# Mutating a nanobody against ThiamineS protein

The target is ThiamineS protein from Desulfurococcaceae: MIYIKVGLLKITVVFLGRASEFSQKSIITVELPENATLYDLLKKLGETVNPRIFTKFLEGQFVFVTYVNDTPTISLTTPLRDGDRVSLITPEMGG

The starting nanobody, numbered sequentially like the target: QVQLQESGGGLVQPGGSLRLSCAASGRTFNVLQGSWFRQAPGKEREFVATALVEIDKPFYADSVQGRFTVSRDNAKNTVYLQMNSLKPEDTAVYYCAILIAYSPTHPRHYWGQGTQVTVSS

Modelled complex:
């Protein structure tokens, strides 16, 4: 029996403010498995774009303010959907 | 507003164990994560471990994976770091940090003052 392939989510990621310094691009597209969450996106960005994105998130130097389709979102378990636009903004660096 | 008190550091022989504690007091609402970092003399501060509140997937630096365990006790507002199989290269000041988001657009980190861990034969 041949299984039907599980679809991938295409997520548009917009880097704003100081966050764009890590990506070298202001907008990218990322593919994630179905049922992926905001956490999975951040991890994927660390793996494929710049490891410091995920590391700085964990260290708190570049705490991201996150918008999913223009809604401010804090929960890392927020599910993502195909075609979602996620904006990552670094509000303030260090104190 | 928020104060962190670290404890549990000290001098230990290679192969030994230590358990660090980081007790948070004050306005500890909406804690998102608790983390440990360390800084050895002459080096930059590095990530050690993170416990996320929403996700039961602790994260570790490669250098400590399998030897260190991070955990939280929410009732005591305390983050722990169990350090086993300690090596001389683990010698550092260990810092606790917590991330609190009082609103979705204003997350804040709070840092402890550090506790010395020395692994020496």
């Amino acid at each position: 029996m041949i299984y039907i392939k599980v679809g991938l989510l295409k997520i548009t990621v917009v880097f704003l403010g100081r966050a764009s310094e890590f990506s070298q691009k202001s907008i990218i597209t990322v593919e994630l498995p179905e049922n992926a969450t905001l956490y999975d996106l951040l991890k994927k960005l660390g793996e494929t774009v710049n490891p410091r994105i995920f590391t700085k998130f964990l260290e708190g130097q570049f705490v991201f303010v996150t918008y999913v389709n223009d809604t401010p979102t804090i929960s890392l378990t927020t599910p993502l959907r195909d075609g979602d636009r996620v904006s990552l903004i670094t509000p303030e660096m260090g104190g | 507003q928020v104060q962190l008190q670290e404890s549990g550091g000290g001098l230990v022989q290679p192969g030994g164990s230590l358990r660090l504690s980081c007790a948070a007091s004050g306005r500890t609402f909406n804690v998102l994560q608790g983390s440990w970092f360390r800084q050895a003399p002459g080096k930059e501060r590095e990530f050690v471990a993170t416990a996320l509140v929403e996700i039961d997937k602790p994260f570790y630096a490669d250098s400590v994976q399998g030897r260190f365990t991070v955990s939280r006790d929410n009732a005591k507002n305390t983050v722990y770091l169990q350090m086993n199989s300690l090596k001389p290269e683990d010698t550092a000041v260990y810092y606790c940090a917590i991330l609190i988001a009082y609103s979705p657009t204003h997350p804040r980190h709070y840092w402890g003052q550090g506790t010395q861990v020395t692994v020496s034969s």

Every structure and binding outcome here comes from computation, not from experiment.

## T28→I/P107→K

Binder T28 in CDR1 makes no steady contact, while P107 in CDR3 rests on target V63 and V65. Is T28→I/P107→K predicted to retain, exceed or fall short of the starting design's binding?

It falls far short, and the starting design remains the parent sequence. No reliable pose emerges, perhaps because a charged lysine suits two greasy valines poorly.

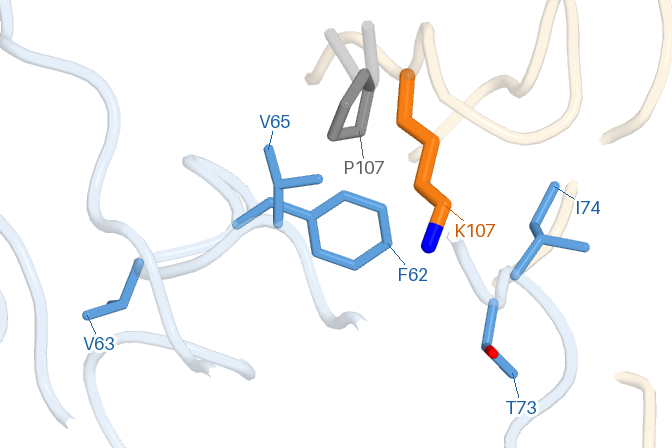
P107→K near target V63 and V65, with the old side chain gray, the new one orange and target residues blue. Dashes in these pictures mark polar contacts in a single prediction; the text follows the consensus of the predictions, so the two can differ.

## L32→F/Q33→F

In CDR1, L32 grazes target I74, and Q33 hydrogen-bonds to the backbone of target L58. Does L32→F/Q33→F strengthen or weaken the modelled complex?

It weakens it, leaving the pose uncertain. Phenylalanine's side chain cannot make glutamine's hydrogen bond, which may explain the loss.

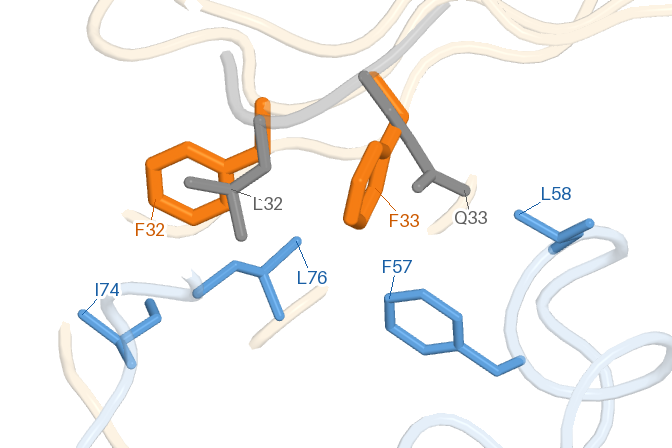
L32→F/Q33→F overlaid on the parent pose, near target F57, L58 and I74.

## S35→A/H109→Y

S35 in CDR1 brushes target L58. H109 in CDR3 touches target G60 and V63 and hydrogen-bonds to the G60 backbone. If the parent sequence acquires S35→A/H109→Y, which way does predicted binding move?

Sharply downward, with no dependable pose. Tyrosine may be too large here, though losing serine's hydroxyl could also matter.

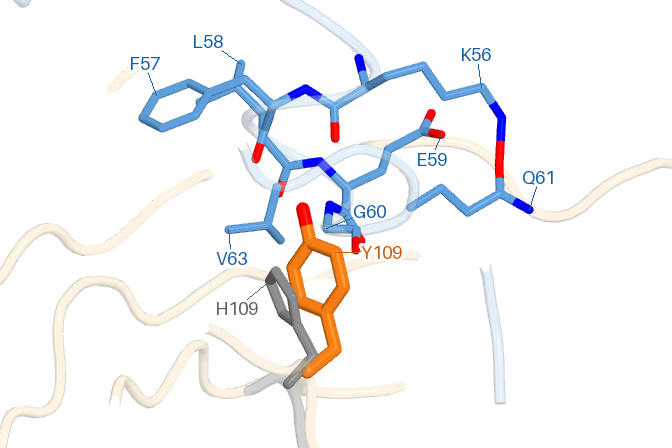
H109→Y overlaid on the parent pose, near target G60, Q61 and V63.

## I55→V/R108→F

I55 in CDR2 leans on target Y39 and L76, while R108 in CDR3 has no stable partner. Is I55→V/R108→F expected to match, beat or trail the parent?

It beats it by a wide margin and becomes the parent sequence. V55 keeps only target Y39, but F108 lies against target E92 and G94. The pose shifts, bringing binder L52 onto target F57, L99 onto target P91, and P107 onto target I89. Binder T105 leaves target V65, and H109 loses its bond to target G60.

Glycine leaves the backbone exposed, so a flat ring plausibly settles well on the target's tail. Still, neither mutation is tested alone.

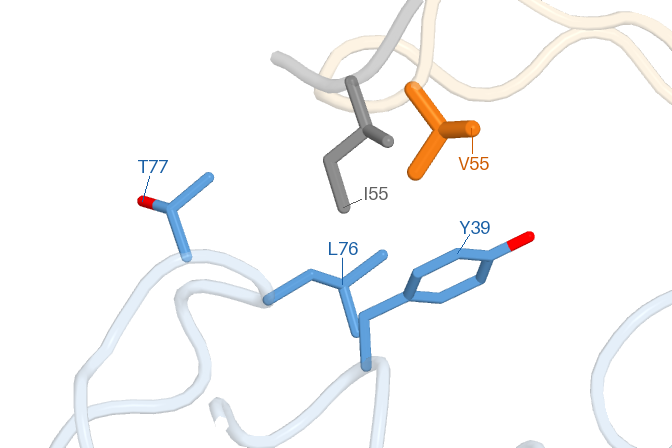
I55→V beside target Y39, L76 and T77.

## F59→R/P107→V

F59 in CDR2 sits against target F54 and L58. Binder P107 now touches target V63, I89 and P91, and shares a backbone hydrogen bond with target E92. Does F59→R/P107→V tighten or loosen the predicted complex?

It loosens it greatly, and no trustworthy pose remains. Arginine brings charge to a hydrophobic patch, and valine lacks the ring that may hold CDR3 in shape.

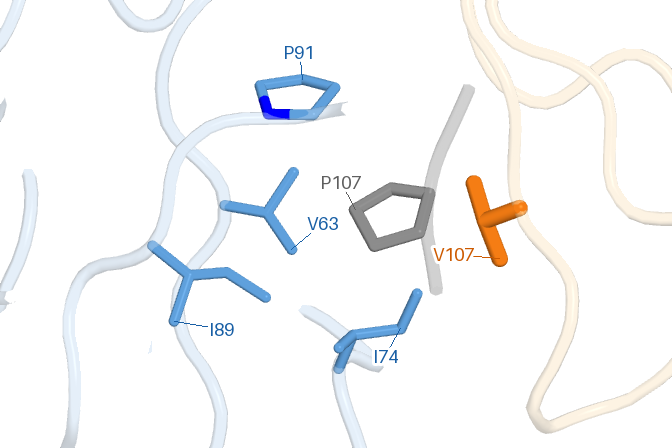
P107→V overlaid on the parent pose, near target V63, I89 and P91.

## P104→G/Y110→W

In CDR3, P104 meets target P72 and T73, and Y110 covers target G94 and G95. Where would P104→G/Y110→W send predicted binding?

Far downward, with the placement unresolved. Glycine removes a contact surface and frees the loop to flex, while tryptophan may fit the target's tail less well.

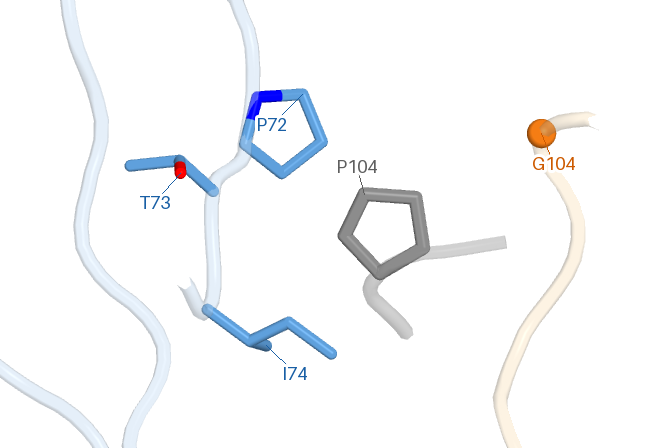
P104→G overlaid on the parent pose, near target P72, T73 and I74.

## T50→I/F59→L

T50 in CDR2 touches target L58 and hydrogen-bonds to its backbone, while binder F59 contacts target F54 and L58. Does T50→I/F59→L retain, exceed or fall short of the parent's computed binding?

It falls well short and finds no convincing pose. Both new residues are hydrophobic, but that may not replace threonine's hydroxyl or phenylalanine's broad face.

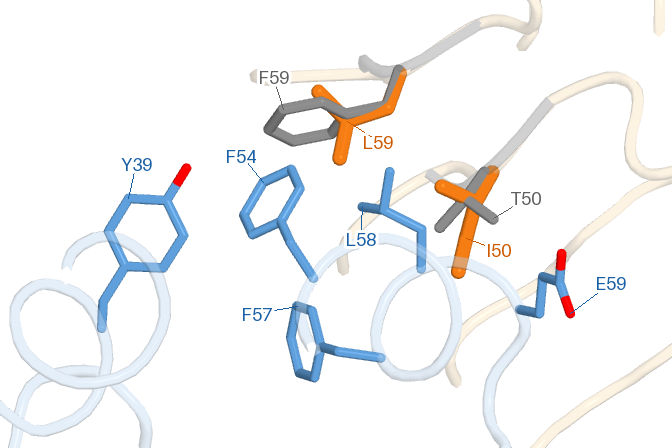
T50→I/F59→L overlaid on the parent pose, near target F54 and L58.

## L52→V/L99→W

L52 in CDR2 reaches target F57, and L99 in CDR3 reaches target P91. Is L52→V/L99→W predicted to strengthen or weaken the complex?

It weakens it severely, and the pose is doubtful. Size is a likely cause: valine may not reach its partner, and tryptophan may crowd the interface.

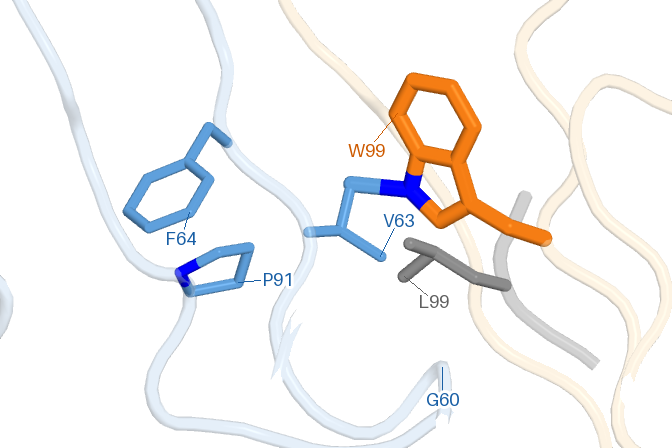
L99→W near target G60, V63 and P91.

## E54→Q/F59→R

E54 in CDR2 lies against target S75 and L76, hydrogen-bonding to S75 and the L76 backbone. Binder F59 rests on target F54 and L58. With E54→Q/F59→R, which way is binding expected to go?

Steeply down, without a settled pose. Glutamine is a weaker hydrogen-bond acceptor than glutamate, but F59→R also appears in an earlier losing variant and could account for the drop alone.

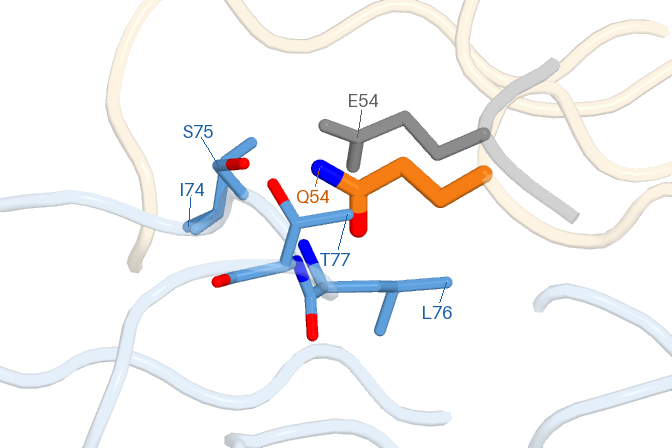
E54→Q overlaid on the parent pose, near target S75 and L76.

## K57→E/H109→Q

K57 in CDR2 has no lasting contact. Binder H109 touches target G60 and pairs backbone to backbone with target E92 and G94. Is K57→E/H109→Q predicted to equal, surpass or lag the parent?

It surpasses it and becomes the parent sequence. E57 hydrogen-bonds to target Y39. Q109 keeps the backbone pairing and adds hydrogen bonds to target Q61 and the backbone of target E59. Binder S35 now bonds to the target L58 backbone, L52 reaches target Y39, and V55 reaches target L76.

Both new side chains find polar partners, so either or both may supply the gain.

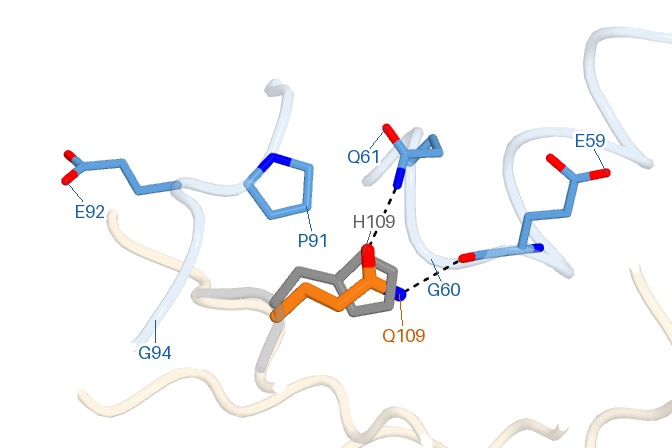
H109→Q among target E59, Q61, E92 and G94.

## Q109→W/Y110→Q

Binder Q109 hydrogen-bonds with target E59, Q61, E92 and G94, and Y110 lies over target G94 and G95. Does Q109→W/Y110→Q firm up or weaken the modelled complex?

It weakens it greatly. W109 touches target G60 and V63 and bonds to the G60 backbone, but glutamine's bonds are gone, and Q110 holds nothing steadily. Binder Q33 loses its bond to target F57, and S35 its bond to target L58. New contacts, including a salt bridge from binder E57 to target K43, do not compensate. Releasing the target's tail is probably costly.

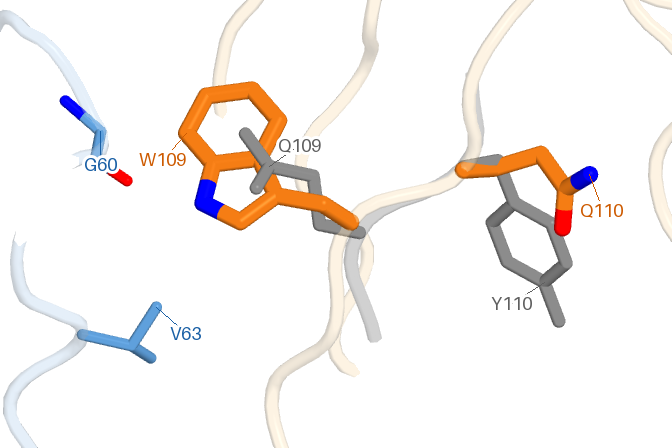
Q109→W/Y110→Q near target G60 and V63, with the parent overlaid on the new pose.

## T50→K/F59→I

Binder T50 bonds to the backbone of target L58, and binder F59 presses on that leucine and target F54. If the parent takes on T50→K/F59→I, where does predicted binding head?

Far lower, with no credible pose. Lysine is probably too long for threonine's close contact, and isoleucine offers no aromatic face.

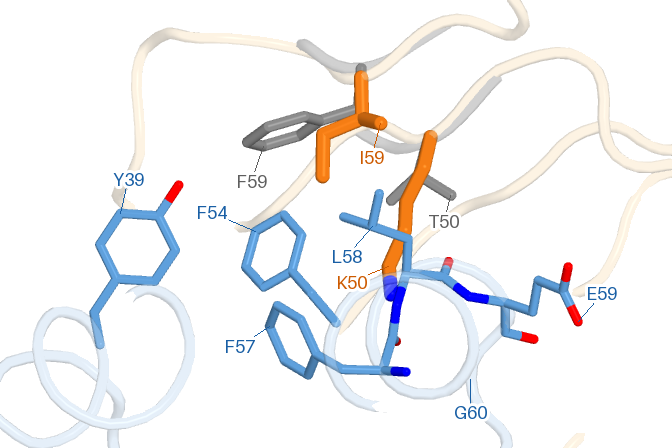
T50→K/F59→I overlaid on the parent pose, near target F54 and L58.

## Q33→R/P107→K

Binder Q33 hydrogen-bonds to the backbones of target F57 and L58. Binder P107 nestles among target V63, I89 and P91 and bonds to the target E92 backbone. Is Q33→R/P107→K expected to hold, raise or lower binding?

It lowers it greatly, and the pose shifts. R33 lies on target F57 and bonds to the target I74 backbone, while K107 runs along target Q61, F62 and V63. Binder S35 and F47 lose target L58, and binder F37 trades target E59 for Q61. The long, charged side chains seem to find new partners at the expense of the earlier fit.

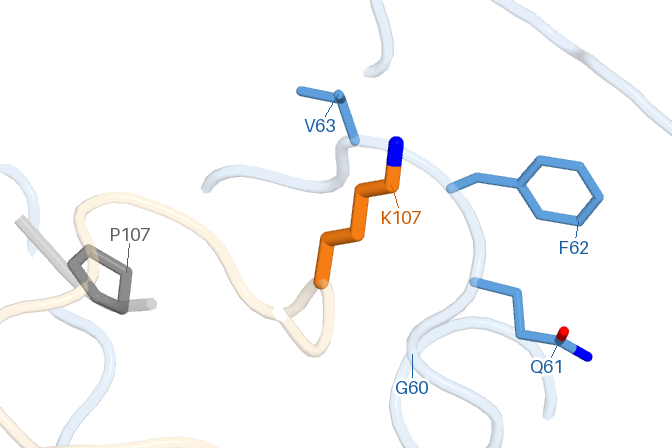
P107→K near target Q61, F62 and V63, with the parent overlaid on the new pose.

## F108→Y/Y110→D

Binder F108 lies on target E92 and G94, and Y110 on target G94 and G95. Does F108→Y/Y110→D reinforce or weaken the computed complex?

It weakens it sharply, leaving no reliable placement. Aspartate removes a ring and adds negative charge near target E92. That seems more disruptive than the extra hydroxyl at binder 108, though the two are not separated.

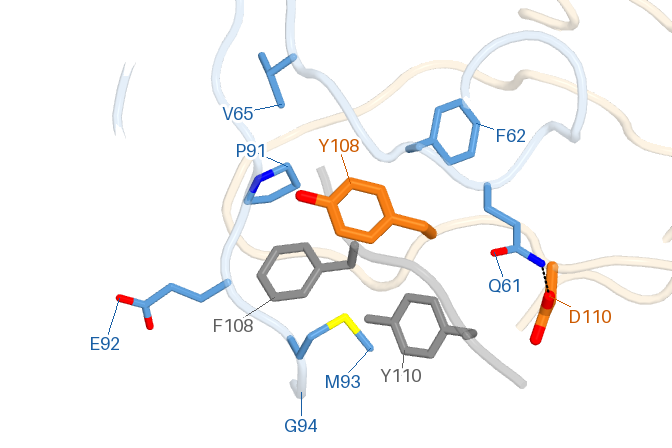
F108→Y/Y110→D near target E92, M93 and G94.

## L32→M/F59→M

Binder L32 now rests on target I74, and binder F59 on target F54 and L58. Which direction would L32→M/F59→M take predicted binding?

Downward. Both methionines keep those partners. Binder E54 loses its packing against target L76, while binder E57 gains packing with target Y39 and A101 with target I74. These contacts do not clearly explain the decline; flexible methionines may simply fit less snugly.

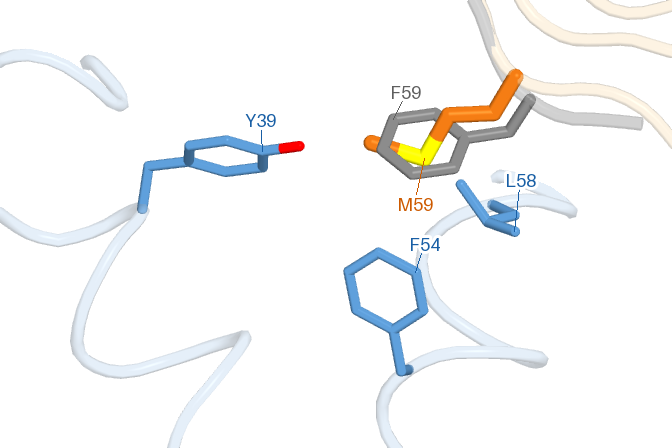
F59→M near target Y39, F54 and L58.

## E54→S/Y110→N

Binder E54 hydrogen-bonds to target S75 and the target L76 backbone, while Y110 covers target G94 and G95. Does E54→S/Y110→N retain, exceed or fall short of the parent's modelled binding?

It falls far short, and the pose is unresolved. Serine is probably too short for glutamate's bonds, and asparagine lacks tyrosine's broad surface.

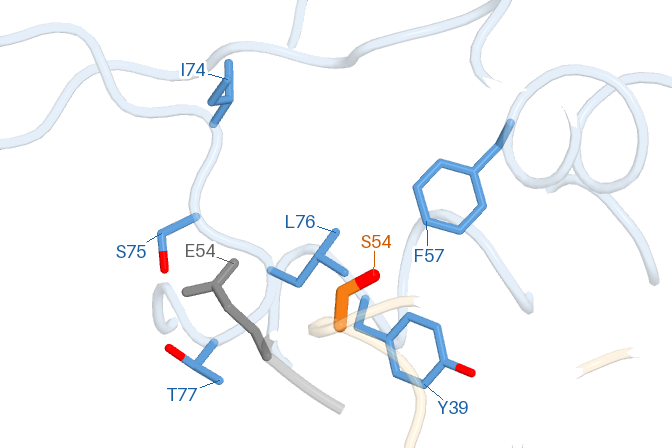
E54→S overlaid on the parent pose, near target S75, L76 and T77.

## E54→S/F59→D

In CDR2, E54 grips target S75 and L76, and F59 meets target F54 and L58. Is E54→S/F59→D predicted to strengthen or weaken the complex?

It weakens it greatly, with no clear pose. Besides shortening binder 54, it puts a carboxylate against hydrophobic side chains, which is likely unfavorable.

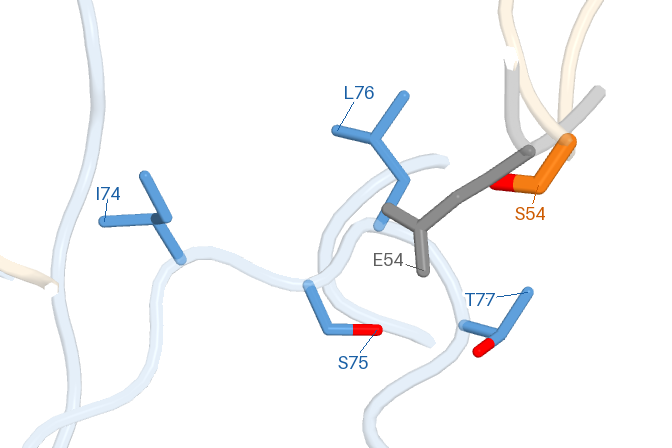
E54→S overlaid on the parent pose, near target I74, S75 and L76.

## What this target wants from a binder

The best design carries I55→V/K57→E/R108→F/H109→Q. It has a confidently modelled interface and is predicted to bind far better than the start.

Its sequence is: QVQLQESGGGLVQPGGSLRLSCAASGRTFNVLQGSWFRQAPGKEREFVATALVEVDEPFYADSVQGRFTVSRDNAKNTVYLQMNSLKPEDTAVYYCAILIAYSPTHPFQYWGQGTQVTVSS

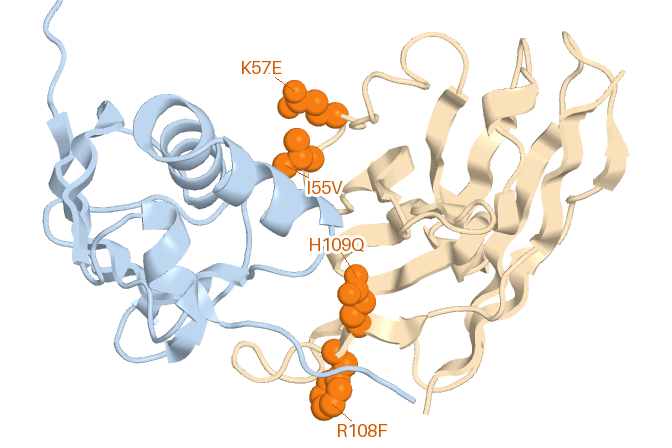
The final complex, with the target pale blue, the binder pale orange and the mutated side chains as orange spheres.

The predictions favor a CDR3 that follows the target's tail, from P91 to G95. That means proline at binder 107, aromatic rings at 108 and 110, and glutamine at 109 to bond with target E59 and Q61. Binder L99 and P104 add nonpolar contacts with target P91 and P72, respectively.

Around target F54, F57 and L58, they favor binder F59 and L52 against the greasy side chains, with polar Q33, S35 and T50 bonding to the backbone. Framework residues F37 and F47 lie against target E59. Nearby, binder E54 bonds to target S75 and L76, while V55 and E57 engage target Y39.

The predictions argue against charge at binder 59 or 107, bulky rings at 109, and giving up T50, E54 or Y110. Even hydrophobic replacements for binder F59 appear only in losing variants. Because every variant changes two positions, these preferences are inferred from pairs rather than established for any single mutation.